# Side-chain swaps in a minibinder against a STAS/SEC14 domain protein

The binder covers a surface of helices and loops on a STAS/SEC14 domain-containing protein from Cytophagales. Prolines and hydrophobic side chains lie there among polar and charged groups.

Target sequence: MTKDTQMIYHSHFCKYAYYPEDKLLMGEWTNTDKLTQSIFKDELLKGELYAIEHCRPVCYLVDASKFWLPITPDTQRWMAENISPNYARYGLKKLAFLMSSEFITQLSIEQTNNTTFVRGVEKKHFEEEQPALNWLKS

Starting minibinder, 90 residues: MSEEKLEEVKDLARKLKRAAGFLELVLKESNDSPRDLEIMRQAYDSVKKLYRKFLRLSKDMSPEEREEVEKLFEPSELEEVLEEFKERIR

A model of the two together, with the target as the first chain:
């Protein structure tokens, strides 16, 4: 346990916590029942974007294991324009995803990551947390 | 087939039903930009791979088992969407 952990954002759908010692942002989708594309965009602005801009993490782990909202093409395009450019802008180097258990949702996450190039930011998918953390610190 | 294998096939059917709905949405929302064409290609490849697995595992279903599975997922619907994708991403 670290006393330096900062809770940045917490909603019904997700939480973002920052670990300053590791310059690590951890995002977790905890409940996506009734999550819509519109709400998802709002959560990304209030949570993820705010956290990246405020904390300037070098490493970011997204726990999408309980994320079950397929990201539509319109939303993917919106993210490419409004979210993804900010990763490198604010200093992010490595972004790890814990894979969604829902087939089409995971496909849409991979589409988003594969079709939106962010120079200087490495992205990788993992089934388990510890390998992801190891990769982020490497 | 065993109850365990039938449940695996039913799980694939449920996934393919959701996938068909997503593919239809992708067709509606995508334009001809290189980015959107790549989205379409990735979706096509991934769902087609899952569909091939479904076909392989469902090959030996009895008529009664097939009727149960088809209530979850109608193969012709997906095949139509996949053909539309193939034409669009040529």

Nothing here has been tested at the bench: all structures and effects on binding are computed. Each variant changes the template, meaning the best binder so far, and its swaps carry forward only if it ranks higher.

## Phe22 to Trp, Glu29 to Lys

What comes of swapping Phe22 to Trp in the binder's first helix and Glu29 to Lys in the following loop?

Predicted affinity is about the same. Trp22 keeps the old ring's contacts with target Pro70, Ile104 and Ser108 and adds Ile71 and Thr72. Lys29 removes a like-charge pairing with target Asp74 but gives up hydrogen bonds to Thr72, Asp74 and Arg77, so gains and losses may cancel.

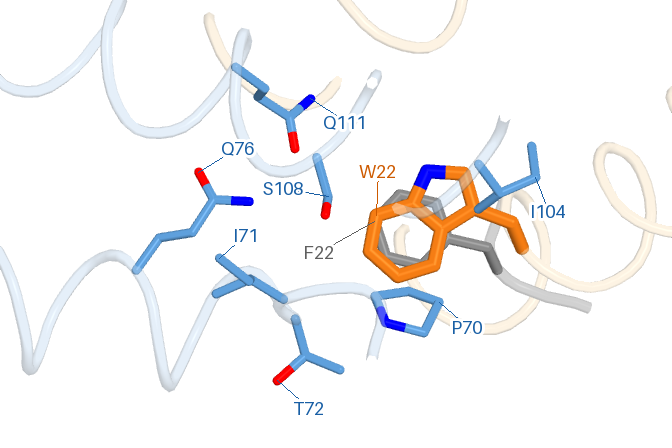
Phe22 to Trp, with the old side chain gray, the new one orange and target residues, including Pro70 and Ile104, blue. Dashes in these pictures mark polar contacts in a single prediction; the text counts only contacts that most of the models share.

## Ser30 to Met, Ser46 to Trp

How does the binder fare with Ser30 to Met in the loop and Ser46 to Trp in the second helix?

It ranks far lower. Ser30 only grazes target Pro73, whereas Ser46 rests against target Leu107, where tryptophan may not fit. The variant cannot be placed reliably on the target, so its contacts are unknown.

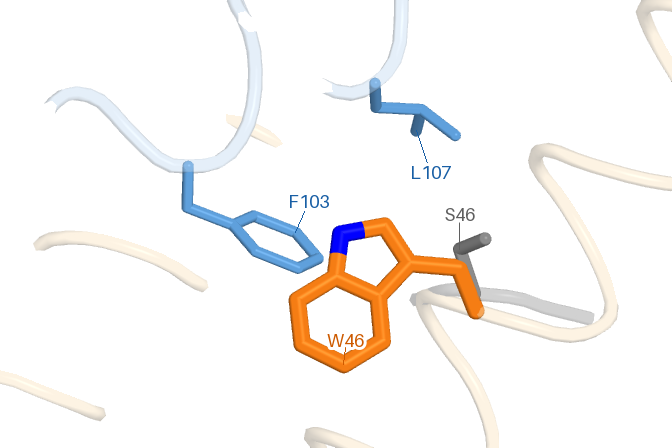
Ser46 to Trp near target Phe103 and Leu107, with the variant laid onto the template's pose.

## Arg18 to Asn, Leu23 to Phe

What if the first helix takes Arg18 to Asn and Leu23 to Phe?

Predicted affinity is lower. Asn18 replaces a salt bridge to target Glu102 with a hydrogen bond, and Phe23 just brushes target Ile104, where leucine has no steady contact. Binder Glu29 also loses contacts with target Pro73, Asp74 and Arg77. Neither swap can be blamed alone.

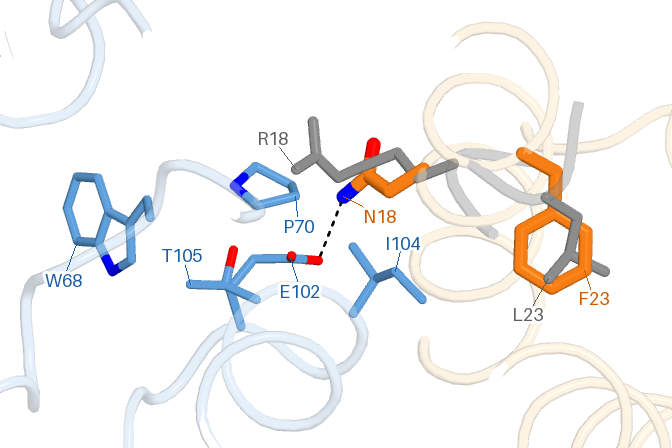
Arg18 to Asn and Leu23 to Phe, with target Trp68, Pro70, Glu102 and Ile104.

## Phe22 to Asn

What does Phe22 to Asn do?

It is predicted to destabilize the complex greatly. Asn22 still meets target Pro70 and Ile104 and hydrogen-bonds to Glu102, but the binder shifts and its Arg18 loses the salt bridge. A small polar amide probably covers this hydrophobic patch much less well than a ring.

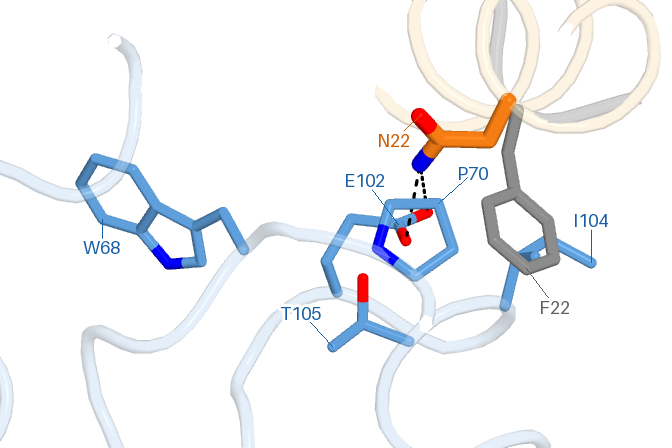
Phe22 to Asn near target Pro70, Glu102 and Ile104, with the old binder laid onto the new pose.

## Ser46 to Trp

How does Ser46 to Trp behave alone?

The calculation strongly disfavors it. Again no dependable binding arrangement emerges, so this swap suffices to do the damage without Met30. The likely cause is too little room where serine faces target Leu107.

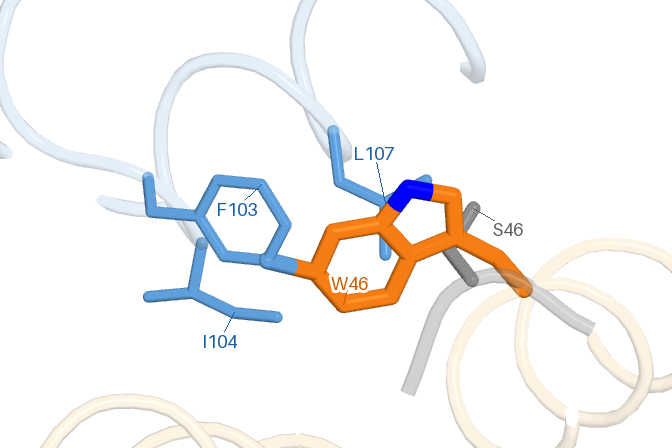
Ser46 to Trp beside target Phe103, Ile104 and Leu107.

## Leu50 to His

What follows from Leu50 to His in the second helix?

The variant ranks higher and becomes the template. Both side chains lie against target Phe103, but now binder Leu16 and Ala19 join in, and binder Lys15 hydrogen-bonds to the backbone of target Ser101. Binder Arg35 and Ser46 lose some contact. Histidine may let the first helix settle more closely around Phe103.

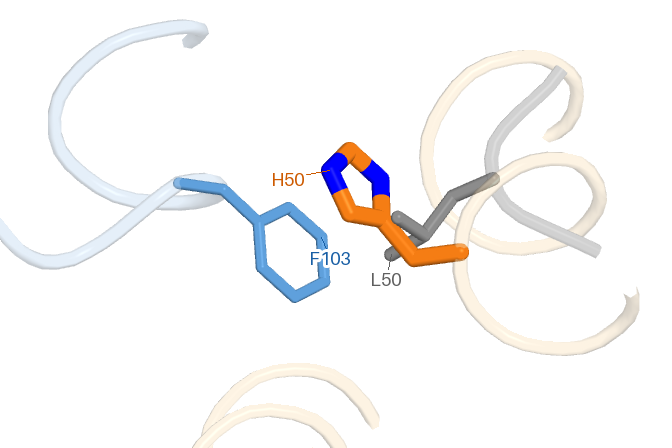
Leu50 to His beside target Phe103.

## Ala19 to Val

How does the new template respond to Ala19 to Val in the first helix?

Predicted affinity is far lower. Alanine sits against target Phe103 and Ile104, while valine meets Phe103 and Leu107. Binder Lys15 gains a salt bridge to target Glu102 but loses its bond to Ser101, and binder Arg18 parts from Glu102. The branched side chain may wedge the helix out of place.

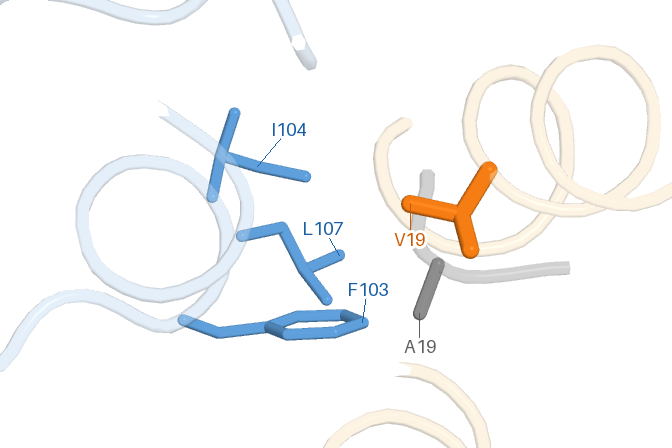
Ala19 to Val among target Phe103, Ile104 and Leu107.

## Phe22 to Ile, Ser46 to Gln

What happens when Phe22 to Ile accompanies Ser46 to Gln?

The pair is predicted to be very harmful. In the template, Phe22 covers target Pro70, Thr72 and Ile104, and Ser46 skims Phe103 and Leu107. The variant has no trustworthy placement, so the lost ring and the added bulk both remain possible causes.

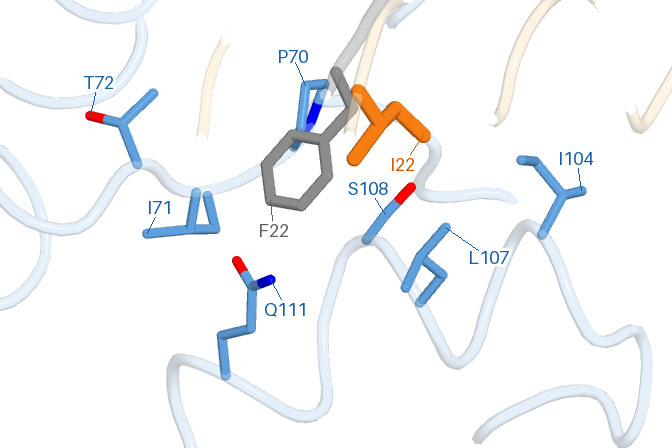
Phe22 to Ile, with target residues including Pro70, Thr72 and Ile104.

## Lys15 to Gln, Arg18 to Lys

Where do Lys15 to Gln and Arg18 to Lys, both in the first helix, leave the design?

Predicted affinity is higher, and both enter the template. Lys15 bonds to the target backbone at Ser101; Gln15 does so at Phe103 and lies against Glu102 and Phe103. Lys18 keeps the Glu102 salt bridge, adding contact with target Pro70 and a hydrogen bond to the Trp68 backbone. Together they may anchor the helix more firmly.

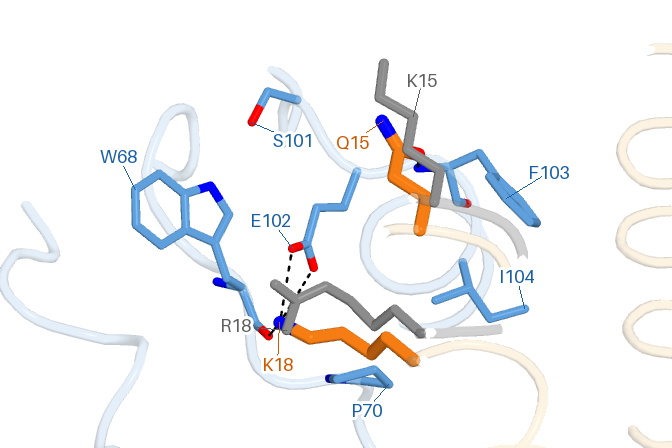
Lys15 to Gln and Arg18 to Lys, with target Trp68, Pro70, Ser101, Glu102 and Phe103.

## Leu16 to Phe, Phe22 to Ile

What is the effect of Leu16 to Phe with Phe22 to Ile?

This variant ranks far lower. Phe16 touches target Phe103, as leucine does. Ile22 keeps target Pro70 but loses Ile104 and Ser108, and binder Ala19 leaves Phe103. Isoleucine seems unable to span the patch, though Phe16 may contribute to the drop.

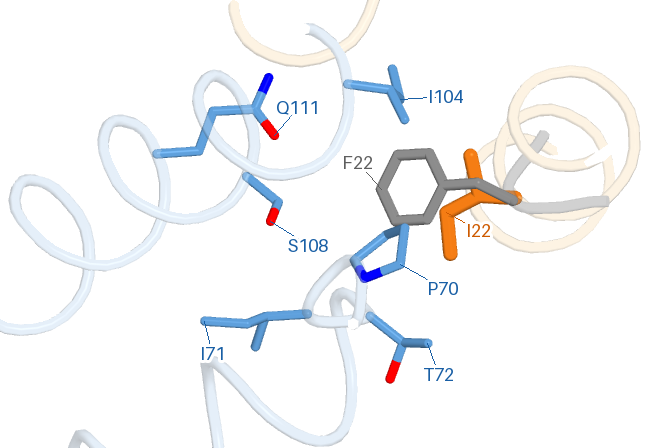
Phe22 to Ile near target Pro70, Ile104 and Ser108.

## Val26 to Asp, Gln42 to Lys

How do Val26 to Asp in the first helix and Gln42 to Lys in the second fare?

They are predicted to destabilize the complex. Asp26 stays on target Pro73, putting a charge against a nonpolar ring. Lys42 loses glutamine's hydrogen bond to target Gln111 and scarcely reaches Leu107 and Asn114. Either change could be costly.

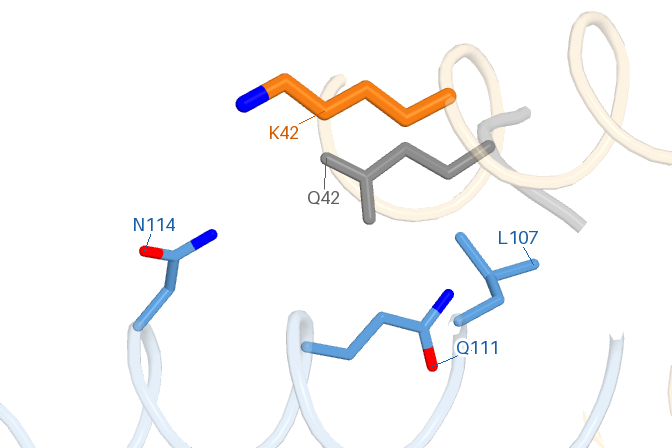
Gln42 to Lys with target Leu107, Gln111 and Asn114.

## Ser30 to Asp, Ala43 to Met

What about Ser30 to Asp in the loop and Ala43 to Met in the second helix?

The calculation favors the pair, which joins the template. Alanine hardly reaches target Leu107 and Gln111, whereas methionine nestles against Pro73, Ile104 and Gln111. Position 30 merely trades a glancing contact with target Pro73 for one with Arg77. Filling space with a flexible hydrophobic chain is a plausible explanation, although Met43 is not tested alone.

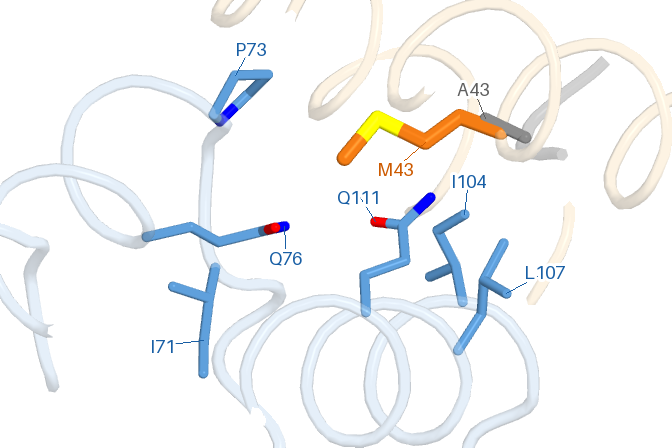
Ala43 to Met among target Pro73, Ile104, Leu107 and Gln111.

## Val26 to Phe, Met43 to Ile

What results from Val26 to Phe with Met43 to Ile?

Predicted affinity is much lower. Phe26 retains target Pro73 but loses Thr72, and Ile43 exchanges methionine's partners for target Leu107 alone. Binder Phe22 also loses target Ile71 and Thr72. Both replacements are hydrophobic, which suggests that shape matters here.

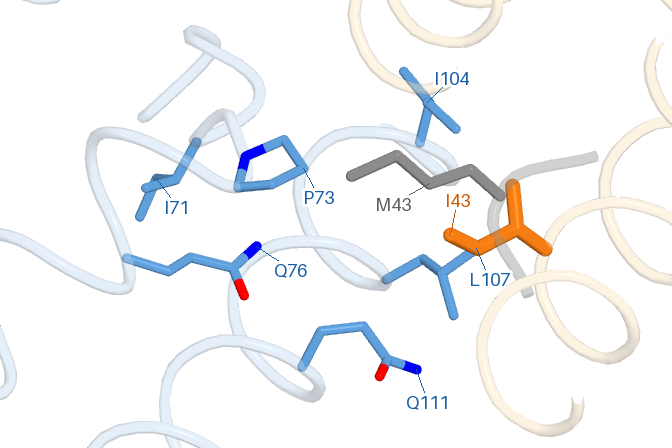
Met43 to Ile with target Pro73, Ile104, Leu107 and Gln111.

## Lys18 to Arg, His50 to Asn

How does a variant with Lys18 to Arg and His50 to Asn compare?

It ranks about level with the template, which stays. Arg18 keeps the bonds to target Trp68 and Glu102, though not the Pro70 contact, and Asn50 still meets target Phe103. The main interactions appear to survive.

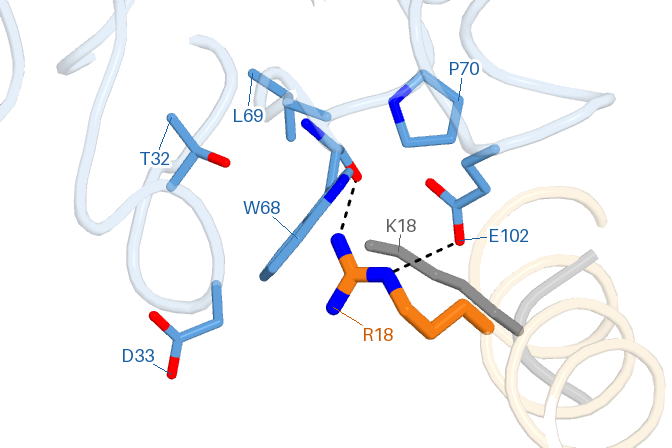
Lys18 to Arg near target Trp68, Pro70 and Glu102.

## Lys18 to Gln, Phe22 to Gln

What do Lys18 to Gln and Phe22 to Gln do together?

They are strongly disfavored by the calculation. Gln18 keeps the bond to target Trp68 but cannot form the Glu102 salt bridge. Gln22 holds target Pro70 and Ile104 while losing Ile71 and Thr72. Given the result for Asn22, the missing ring is the likelier cause.

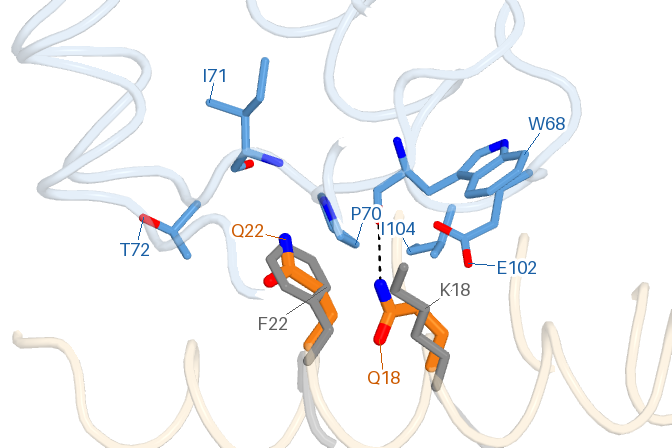
Lys18 to Gln and Phe22 to Gln, with target Trp68, Pro70, Glu102 and Ile104.

## Lys18 to Asn, His50 to Tyr

What if Lys18 to Asn is paired with His50 to Tyr?

The pair is predicted to be harmless, with no gain to carry forward. Asn18 hydrogen-bonds to target Glu102, giving up the salt bridge and the Trp68 and Pro70 contacts. Tyr50 stays on target Phe103. Either the salt bridge is dispensable in this template or tyrosine compensates.

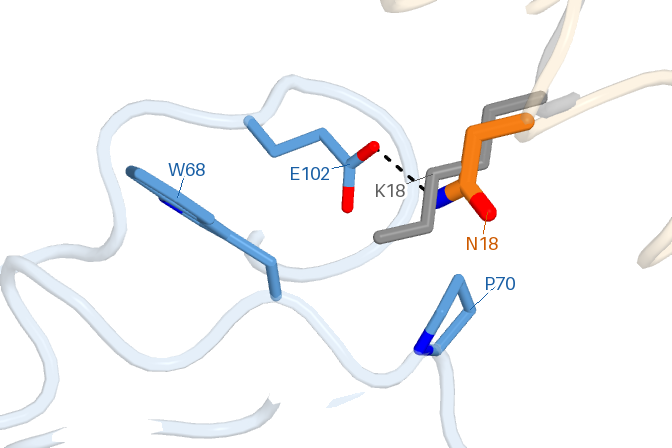
Lys18 to Asn beside target Trp68, Pro70 and Glu102.

## Gln42 to Asn

How does Gln42 to Asn affect the design?

Predicted affinity is essentially unchanged, and the template stands. The shorter amide loses the hydrogen bond to target Gln111 and only grazes that residue and Leu107. The bond seems to matter little, so the earlier drop with Asp26 and Lys42 probably has another source.

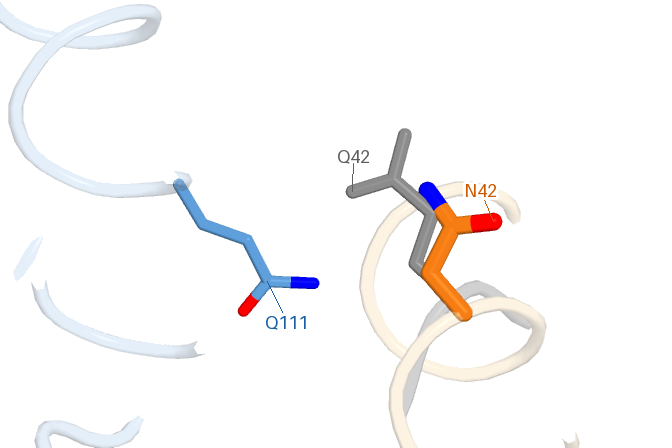
Gln42 to Asn beside target Gln111.

## Asn31 to Val

What does Asn31 to Val do in the loop?

It ranks about the same and is not kept. Asparagine rests on target Pro73 and hydrogen-bonds to Arg77, while valine only brushes these and Asp74. Those contacts apparently add little.

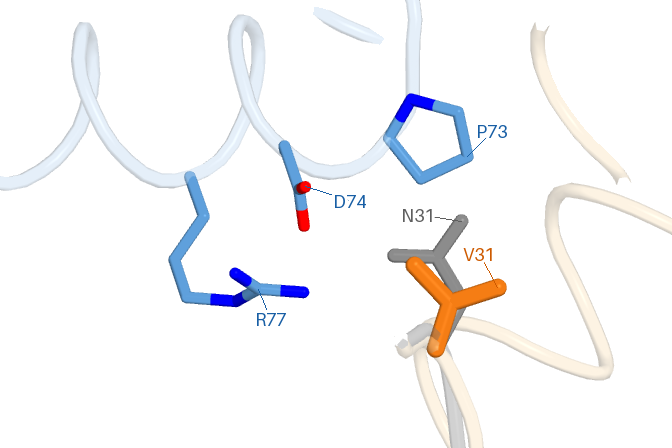
Asn31 to Val near target Pro73, Asp74 and Arg77.

## The best design

The best design overall combines Lys15 to Gln, Arg18 to Lys, Ser30 to Asp, Ala43 to Met and Leu50 to His. It ranks far higher than the start, and its interface is predicted with confidence.

Its sequence: MSEEKLEEVKDLARQLKKAAGFLELVLKEDNDSPRDLEIMRQMYDSVKKHYRKFLRLSKDMSPEEREEVEKLFEPSELEEVLEEFKERIR

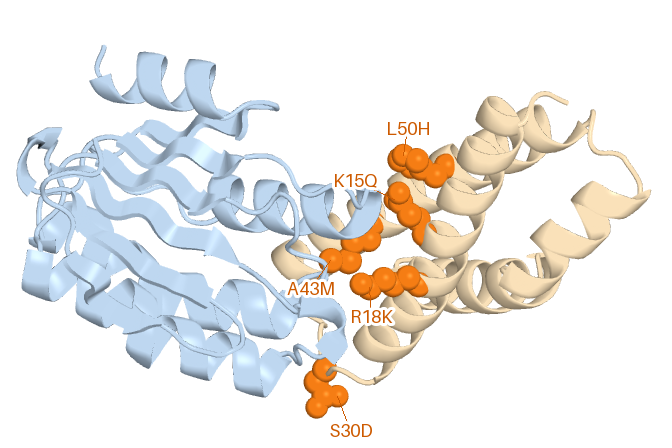
The whole complex, with the target pale blue, the binder pale orange and side chains that differ from the start as orange spheres.

## What does this target want from a binder?

The predictions favor close coverage of the target's nonpolar surface. Binder position 22 calls for an aromatic ring across target Pro70 and Ile104: every variant lacking one ranks far lower. At 43, the favored design has a long, flexible methionine reaching target Pro73, Ile104 and Gln111, with a modest valine at 26 also on Pro73. Against target Phe103, histidine at 50 outranks leucine, and asparagine and tyrosine are tolerated in paired swaps.

Among polar contacts, the calculation favors binder Gln15 and Lys18 together, which bond to the target backbone and engage Glu102, though the salt bridge is not always required. The hydrogen bonds from binder Asn31 and Gln42 appear optional.

The predictions argue against bulk where binder Ala19 and Ser46 face the target helix bearing Phe103 and Leu107. They also disfavor charges introduced together at 26 and 42, and a ring at 26 combined with a branched side chain at 43.